A binder for this site on the Bacillus molybdopterin-guanine dinucleotide biosynthesis protein B faced a mixed chemical problem. It had to satisfy the backbone hydrogen-bonding groups of exposed strands, cover an oily helix face and accommodate charged side chains nearby. All structures and binding changes described here were computed, and none was measured.

Target sequence: MVKPVVFQACGFQNSGKTLLVTNLLSSLSKSGFTTVTIKHHGHGGKPDLPVEKDSSRHITAGAAATLVEGDGRVIIHGENASWPLSKKIQFMSLFEPDFIIVEGHKHENYPKAILIRTEEDLFLLKQLQEVKVILFHEELEGHSELAGLTIPCFPARGHEGVQWITRFLKENAHS

Starting design, a 78-residue minibinder: DEDKAIDLEFSDDGEVILEIGREVLKEMIEKNREKFEQILEMFVKLVAEERGKHANASFLFDKDGLVIIIEFSFDDDQ

Computed backbone of the complex, before any changes:
């Protein structure tokens, strides 16, 4: 009864969280691991349903749930205002993944990467817990607050950060 | 790679979406259809319960795919 390893990718909007998650999924899949994701759109708007293909079918079951089936995919859309992260993790654990990658939920206390865009984002380093790695944008290269940390720091651009996180996750799998 | 992904996505206005990629869906149906159905039923149940509703789901598979029939009942629509 091995629990999945949970890891958070955190940062403000447009910090590169989604790209980081995508790259981690690719890296872990190439290593033979199964990974699921939990994503959060912190600032409005319903998620887009992928309905652009001619073969797509919509199956609507009232206002609370819509199923889209097409091109071999299933999307189930529901309305739910208040799942805590622990409930999201519990549900996604039913898929028995090796890893659960969580986009956002930065104040939760799972191991995490923090993406830092500008000096304005640096306060996150003082507020957040379980920060295992920092990914920084170019304008912060060489910044004194990053240089003084014992936490690994890598440029957000490039592969070094993703490679480090992949190694970190593999070392925590099945332990 | 969307084909190998399982995503749970939430929005601030209460939307929740479970997406299952093409390769994962094929594998789950071929290897463990009953567990896959149980996961989908749990998703529907959890969404319905958060809104004070009850839901039932029925699943039908044929050679062309999955058909899901979902019925809702509302506590205040009795």
């Amino acid at each position: 009864m091995v629990k999945p390893v949970v890891f958070q990718a955190c940062g403000f909007q447009n910090s590169g969280k989604t790209l980081l998650v995508t790259n981690l999924l690719s890296s872990l899949s190439k290593s033979g691991f199964t990974t699921v994701t939990i994503k959060h759109h912190g600032h409005g708007g319903k998620p887009d349903l992928p309905v652009e293909k001619d073969s797509s079918r919509h199956i609507t079951a009232g206002a609370a749930a819509t199923l889209v089936e097409g091109d071999g995919r299933v999307i189930i859309h529901g309305e739910n205002a208040s799942w805590p992260l622990s409930k999201k993790i519990q549900f996604m654990s039913l898929f028995e993944p090796d890893f659960i990658i969580v986009e956002g939920h930065k104040h939760e206390n799972y191991p995490k990467a923090i993406l830092i865009r500008t000096e304005e984002d640096l306060f996150l380093l003082k507020q957040l817990q379980e920060v295992k790695v920092i990914l920084f944008h170019e304008e912060l290269e060489g910044h004194s607050e990053l240089a003084g940390l014992t936490i690994p720091c890598f440029p957000a651009r490039g592969h070094e950060g993703v490679q480090w996180i992949t190694r970190f996750l593999k070392e925590n799998a099945h332990s | 790679d969307e084909d190998k992904a399982i995503d749970l996505e939430f929005s601030d206005d209460g939307e929740v979406i479970l997406e299952i990629g093409r390769e994962v869906l094929k594998e789950m149906i071929e290897k463990n259809r009953e567990k896959f159905e149980q996961i989908l039923e749990m998703f529907v149940k959890l969404v319905a319960e958060e809104r004070g509703k009850h839901a039932n789901a029925s699943f039908l598979f044929d050679k062309d795919g999955l058909v899901i029939i979902i019925e809702f009942s509302f506590d205040d629509d009795q």

## Trial 1: Glu2 and Val16

The binder received two swaps, glutamate 2 to arginine and valine 16 to proline. Glu2, in a loop, had formed a salt bridge with the target's Arg73, while Val16, in strand 2, had paired with the backbone of the target's Gly78.

Predicted binding was reduced. Arg2 brought like charges together. Pro16 kept a bond to Gly78, but the binder's Gly14 lost its backbone bond to the target's Asn80, perhaps because proline distorted the strand. Neither swap could be blamed alone.

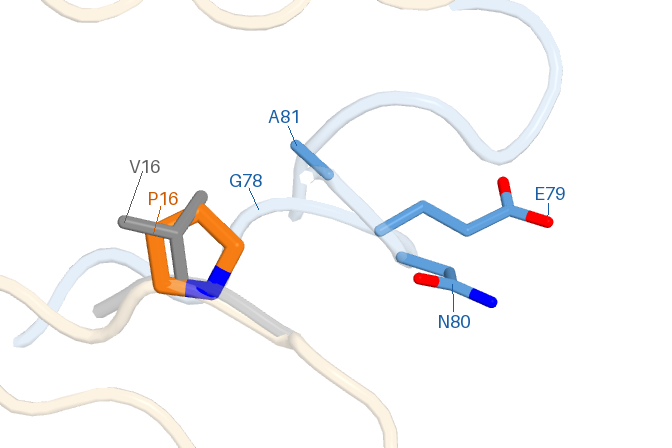
Valine 16 to proline near the target's Gly78 and Ala81, with the old side chain gray, the new one orange and target residues blue. In every panel, a dashed line is a polar contact in that particular model; the text counts only contacts that most of the models share.

## Trial 2: Leu18

The swap was leucine 18 to glycine, in strand 2. Leu18 had paired with the backbone of the target's Ile76 and rested against its Phe91 and Phe95.

Predicted binding was sharply reduced, and no reliable pose emerged. Glycine probably left the aromatic patch uncovered and loosened the strand.

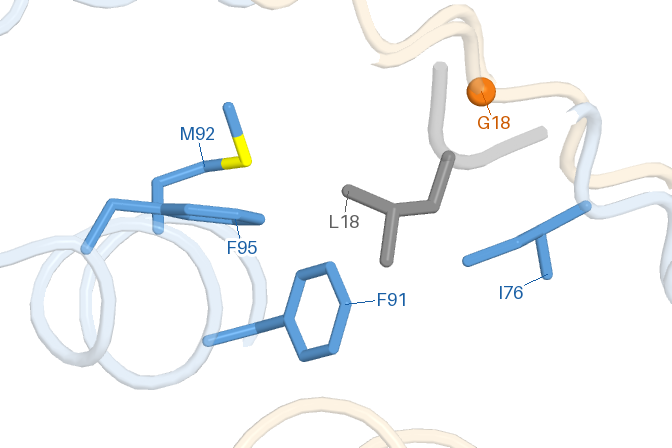
Leucine 18 to glycine beside the target's Ile76, Phe91 and Phe95.

## Trial 3: Ile17, Val47 and Glu50

This trial combined isoleucine 17 to methionine, valine 47 to alanine and glutamate 50 to arginine. Ile17 had touched the target's Pro47 and His77. From helix 2, Val47 had met the target's Gly78, and Glu50 its Trp83 and Lys87.

The combination reduced predicted binding and gave no dependable pose. Lost packing or repulsion from Lys87 may have contributed.

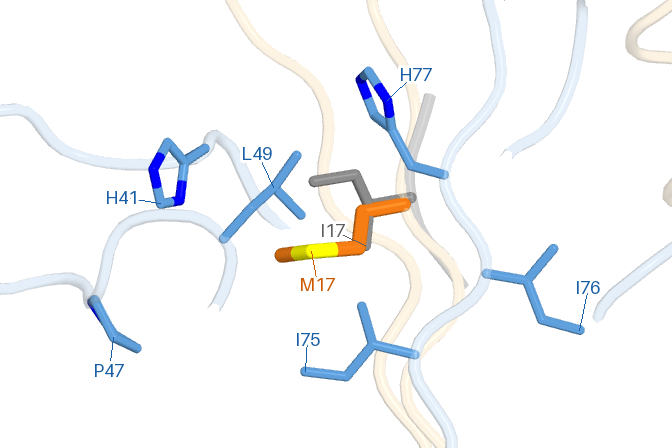
Isoleucine 17 to methionine near the target's Pro47, Leu49 and His77.

## Trial 4: Val16

Valine 16 to threonine altered the side chain lying against the target's Gly78.

Predicted binding was reduced, with the pose left uncertain. Threonine has nearly valine's shape, so its hydroxyl may have been unwelcome in this close nonpolar contact.

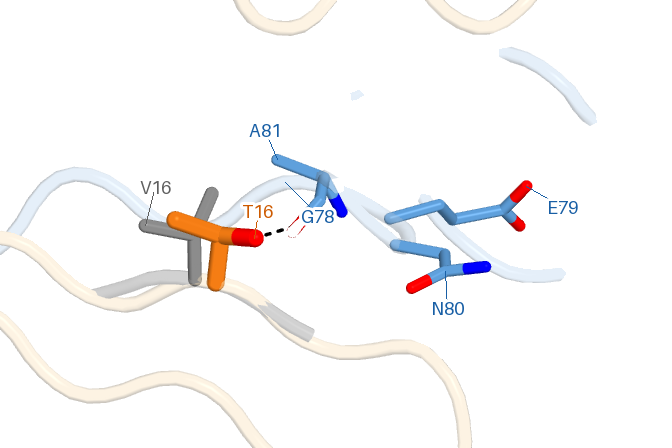
Valine 16 to threonine beside the target's Gly78 and Ala81.

## Trial 5: Phe10 and Leu46

The swaps were phenylalanine 10 to glutamine, in strand 1, and leucine 46 to methionine, in helix 2. Phe10 had paired with the backbone of the target's Lys39 and His41 and leaned on its Trp83 and Lys88. Leu46 had touched the target's Trp83 and Lys87.

Predicted binding was improved, making this the best design so far. Gln10 kept the old contacts and added hydrogen bonds to the target's Lys88 and Ala81 backbone, while flexible Met46 also reached its Phe91. Either gain could have been responsible.

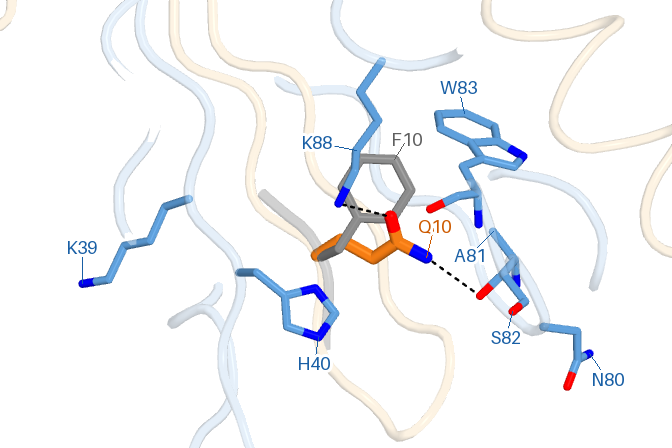
Phenylalanine 10 to glutamine among the target's Ala81, Trp83 and Lys88.

## Trial 6: Glu9, Gln10 and Gly21

Glutamate 9 to aspartate was combined with glutamine 10 to arginine and glycine 21 to glutamine. Glu9 had hydrogen-bonded to the target's His41, Gln10 to its Lys88 and Ala81, and the loop residue Gly21 had only grazed its Arg73.

A large reduction in predicted binding followed, without a trustworthy pose. Arg10 may have repelled Lys88, or the shorter Asp9 may have missed His41.

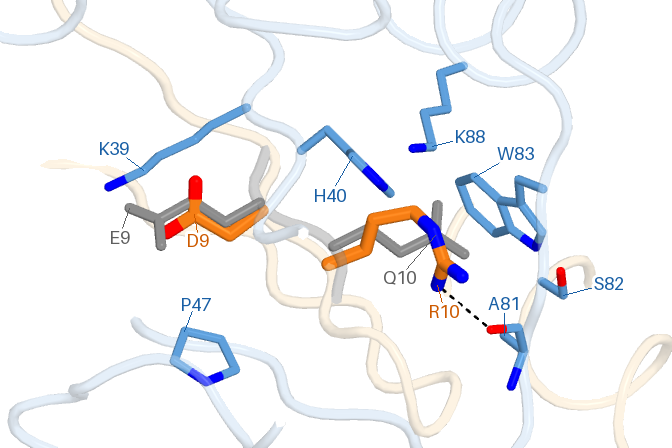
Glutamine 10 to arginine and glutamate 9 to aspartate near the target's Lys39, Trp83 and Lys88.

## Trial 7: Gln10

Glutamine 10 to aspartate was tried alone, replacing the amide that had bonded to the target's Ala81 and Lys88.

Predicted binding was greatly reduced in this background. No firm pose was obtained, so contacts could not explain why.

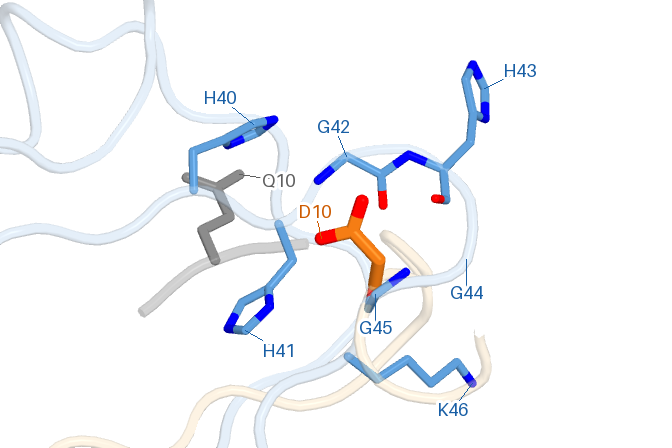
Glutamine 10 to aspartate, overlaid on the earlier design's pose, with the target's His40 through Lys46.

## Trial 8: Leu8, Leu18 and Met28

The swaps were leucine 8 to methionine, leucine 18 to arginine and methionine 28 to glutamine. Leu8, in strand 1, had contacted the target's Trp83, Lys88 and Met92. Leu18 had covered the target's Phe91, Met92 and Phe95, and Met28, in helix 1, had shared Phe95.

Together they strongly reduced predicted binding and left no credible pose. Placing charged and polar groups against an oily surface was a plausible cause.

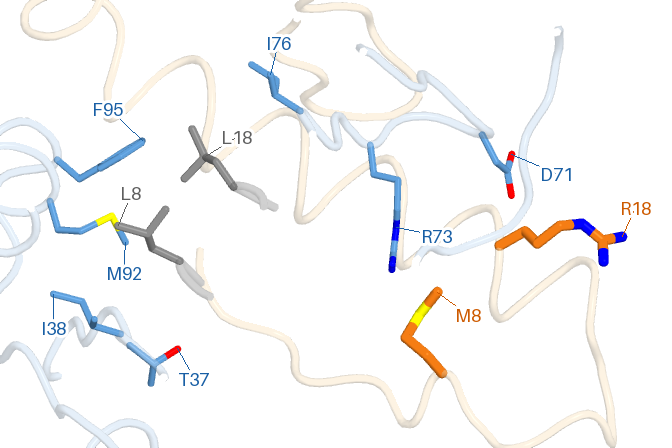
Leucine 18 to arginine and leucine 8 to methionine, overlaid on the earlier design's pose near the target's Ile76, Met92 and Phe95.

## Trial 9: Arg51

Arginine 51 to asparagine changed a helix 2 residue that had bonded to the target's Ala63 backbone and touched its Ala64.

This swap improved predicted binding and was carried forward. Asn51 retained the Ala64 contact and hydrogen-bonded to the target's Asn80 and Glu79 backbone. The short amide apparently suited this strand end, despite a few contacts lost elsewhere.

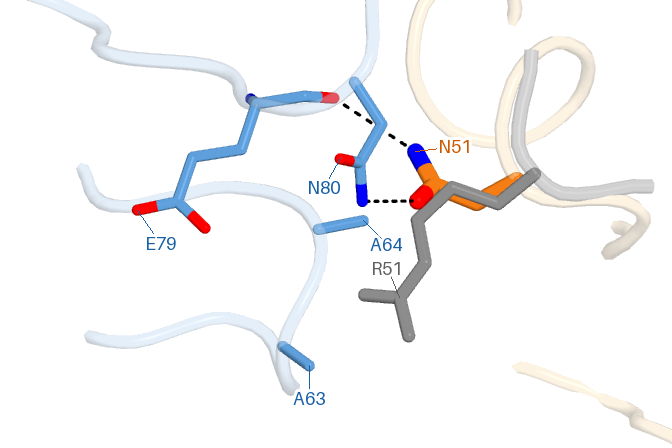
Arginine 51 to asparagine among the target's Ala63, Ala64, Glu79 and Asn80.

## Trial 10: Glu15

In strand 2, the swap was glutamate 15 to isoleucine. Glu15 had rested on the target's Pro47.

Predicted binding was essentially unchanged, and the swap was not kept. Ile15 made the same contact, suggesting that charge mattered little here, although the binder's Gln10 lost its side-chain hydrogen bonds.

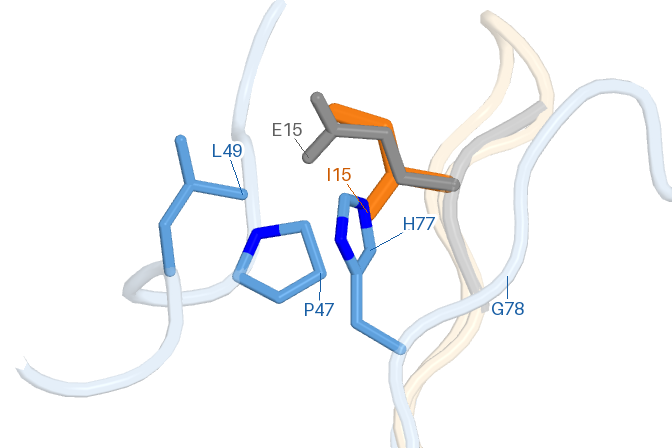
Glutamate 15 to isoleucine near the target's Pro47 and His77.

## Trial 11: Leu18

Leucine 18 to histidine revisited the position facing the target's Phe91 and Phe95.

Predicted binding was steeply reduced, and the binder could not be placed with confidence. Like glycine and arginine, polar histidine probably failed to supply leucine's nonpolar packing.

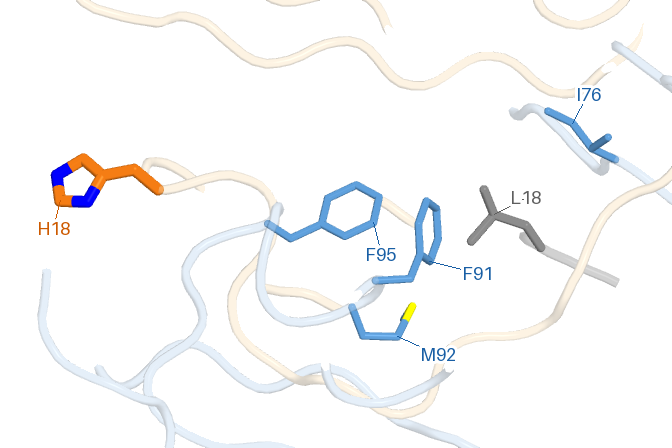
Leucine 18 to histidine, overlaid on the earlier design's pose beside the target's Phe91 and Phe95.

## Trial 12: Glu2, Gln10 and Val47

This trial joined glutamate 2 to arginine, glutamine 10 to aspartate and valine 47 to isoleucine. Glu2 had paired with the target's Arg73, Gln10 had bonded to its Ala81 and Lys88, and Val47 had touched its Ala64, Gly78 and Trp83.

Predicted binding was improved, and this became the best design so far. Asp10 formed a salt bridge with the target's Lys88 and a hydrogen bond to its His40. The larger Ile47 exchanged Ala64 for Ala65, and Arg2 made a backbone hydrogen bond to Arg73 despite their like charges. No swap could be credited alone. Because Asp10 had reduced predicted binding in trial 7, its effect seemed to depend on the accompanying swaps or on Asn51.

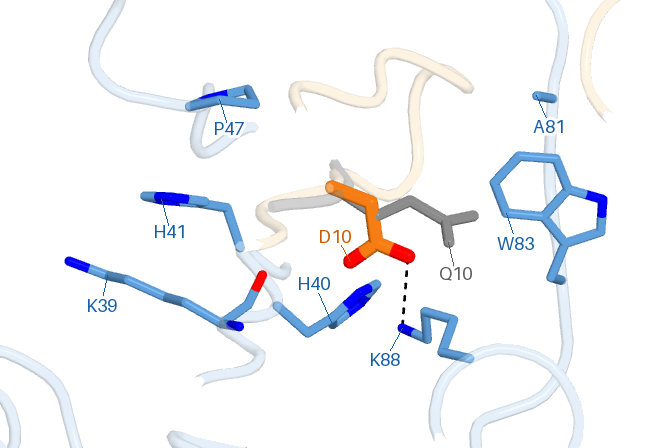
Glutamine 10 to aspartate near the target's His40, His41 and Lys88.

## Trial 13: Ser11, Val16 and Ile17

The swaps were serine 11 to aspartate, valine 16 to proline and isoleucine 17 to valine. Ser11, in strand 1, and Ile17 had both touched the target's Pro47, with Ile17 also meeting its Leu49 and His77. Val16 had contacted the target's Gly78, Ala81 and Trp83.

The variant had much reduced predicted binding and no convincing pose. Proline was again a suspect, although the smaller Val17 or charged Asp11 may have contributed.

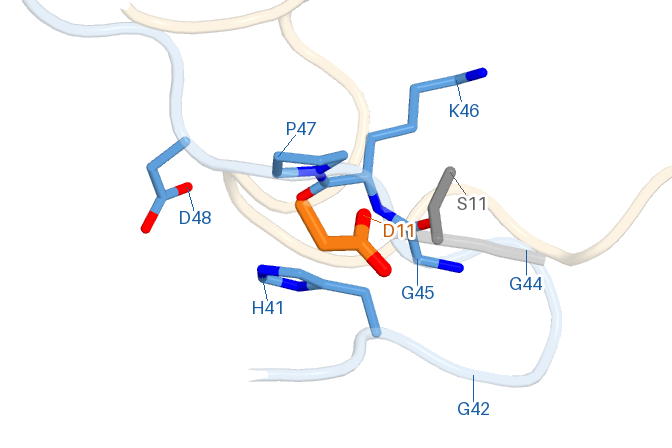
Serine 11 to aspartate, overlaid on the earlier design's pose near the target's His41, Pro47 and Asp48.

## Trial 14: Ser11

Serine 11 to asparagine enlarged a side chain lying on the target's Pro47.

Predicted binding stayed about level, so Ser11 was retained. Asn11 touched the target's His41 and bonded to its Gly45 backbone, but the binder's Asp12 lost a backbone bond to His41, possibly cancelling the gain.

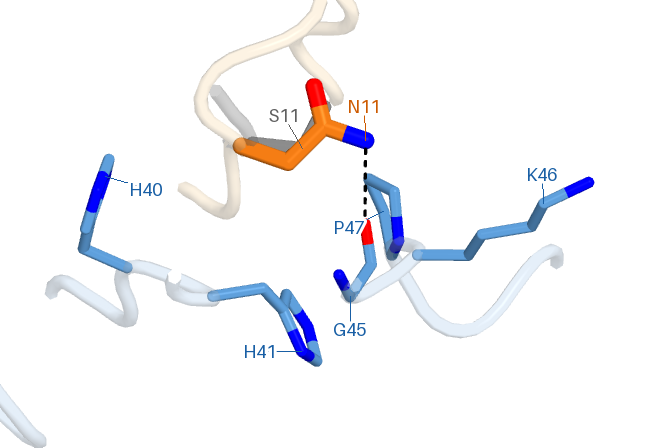
Serine 11 to asparagine beside the target's His41, Gly45 and Pro47.

## Trial 15: Glu9, Glu50 and Phe72

Glutamate 9 to glutamine accompanied glutamate 50 to tyrosine and phenylalanine 72 to methionine. Glu9 had contacted the target's Lys39, His41, Pro47 and Asp48. Glu50 had touched the target's Ala81 and Trp83, and Phe72, in strand 4, its Ala61 and Leu67.

Predicted binding was reduced. Gln9 lost Lys39, Tyr50 moved from Trp83 toward the target's Asn80 and Ser82, and Met72 lost Leu67. The binder's Asn51 also traded its hydrogen bonds for one to the Asn80 backbone. Any of these shifts could have mattered.

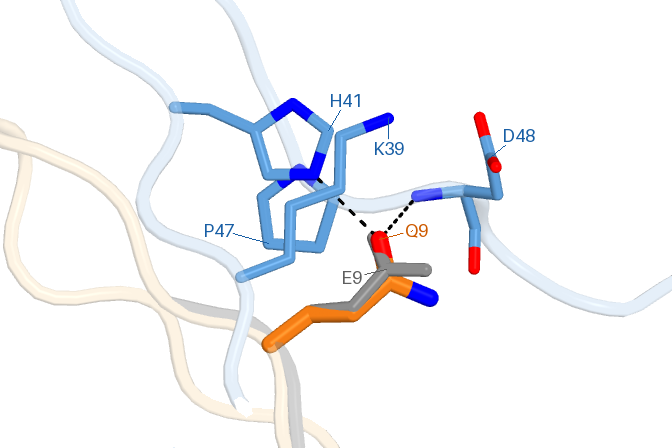
Glutamate 9 to glutamine near the target's Lys39, His41, Pro47 and Asp48.

## What the predictions favored

The best design overall came from trial 12, with predicted binding greatly improved over the start. It carried Arg2, Asp10, Met46, Ile47 and Asn51.

Final design: DRDKAIDLEDSDDGEVILEIGREVLKEMIEKNREKFEQILEMFVKMIAEENGKHANASFLFDKDGLVIIIEFSFDDDQ

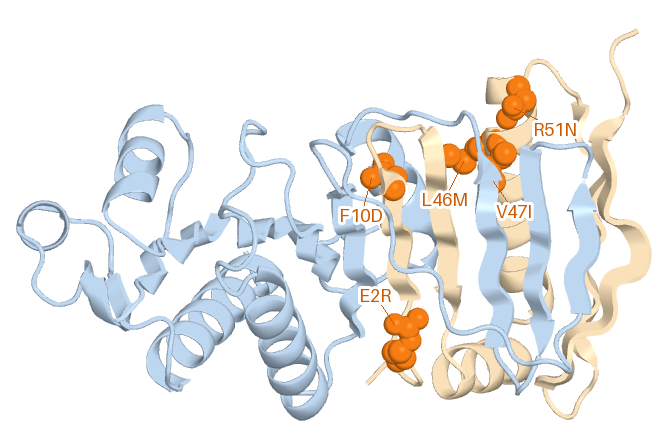
The final complex, with the target pale blue, the binder pale orange and side chains differing from the start as orange spheres.

The predictions favored backbone pairing along two target strands: binder residues 6, 8 and 10 with Thr37, Lys39 and His41, and binder residues 16, 18 and 20 with Gly78, Ile76 and Val74. Nonpolar side chains on the binder, notably Leu18, with Leu8, Ile20, Ile39, Phe43 and Met46, covered the target's Trp83, Phe91, Met92 and Phe95.

At the polar margins, the models favored a short amide at binder position 51 and a hydrogen-bond acceptor at position 10, facing the target's Lys88, though aspartate suited only one of the two backgrounds tried. Binder positions 11 and 15 tolerated asparagine and isoleucine, respectively. The predictions argued against glycine or polar residues at position 18, threonine and probably proline at position 16, and judging a swap apart from the sequence around it.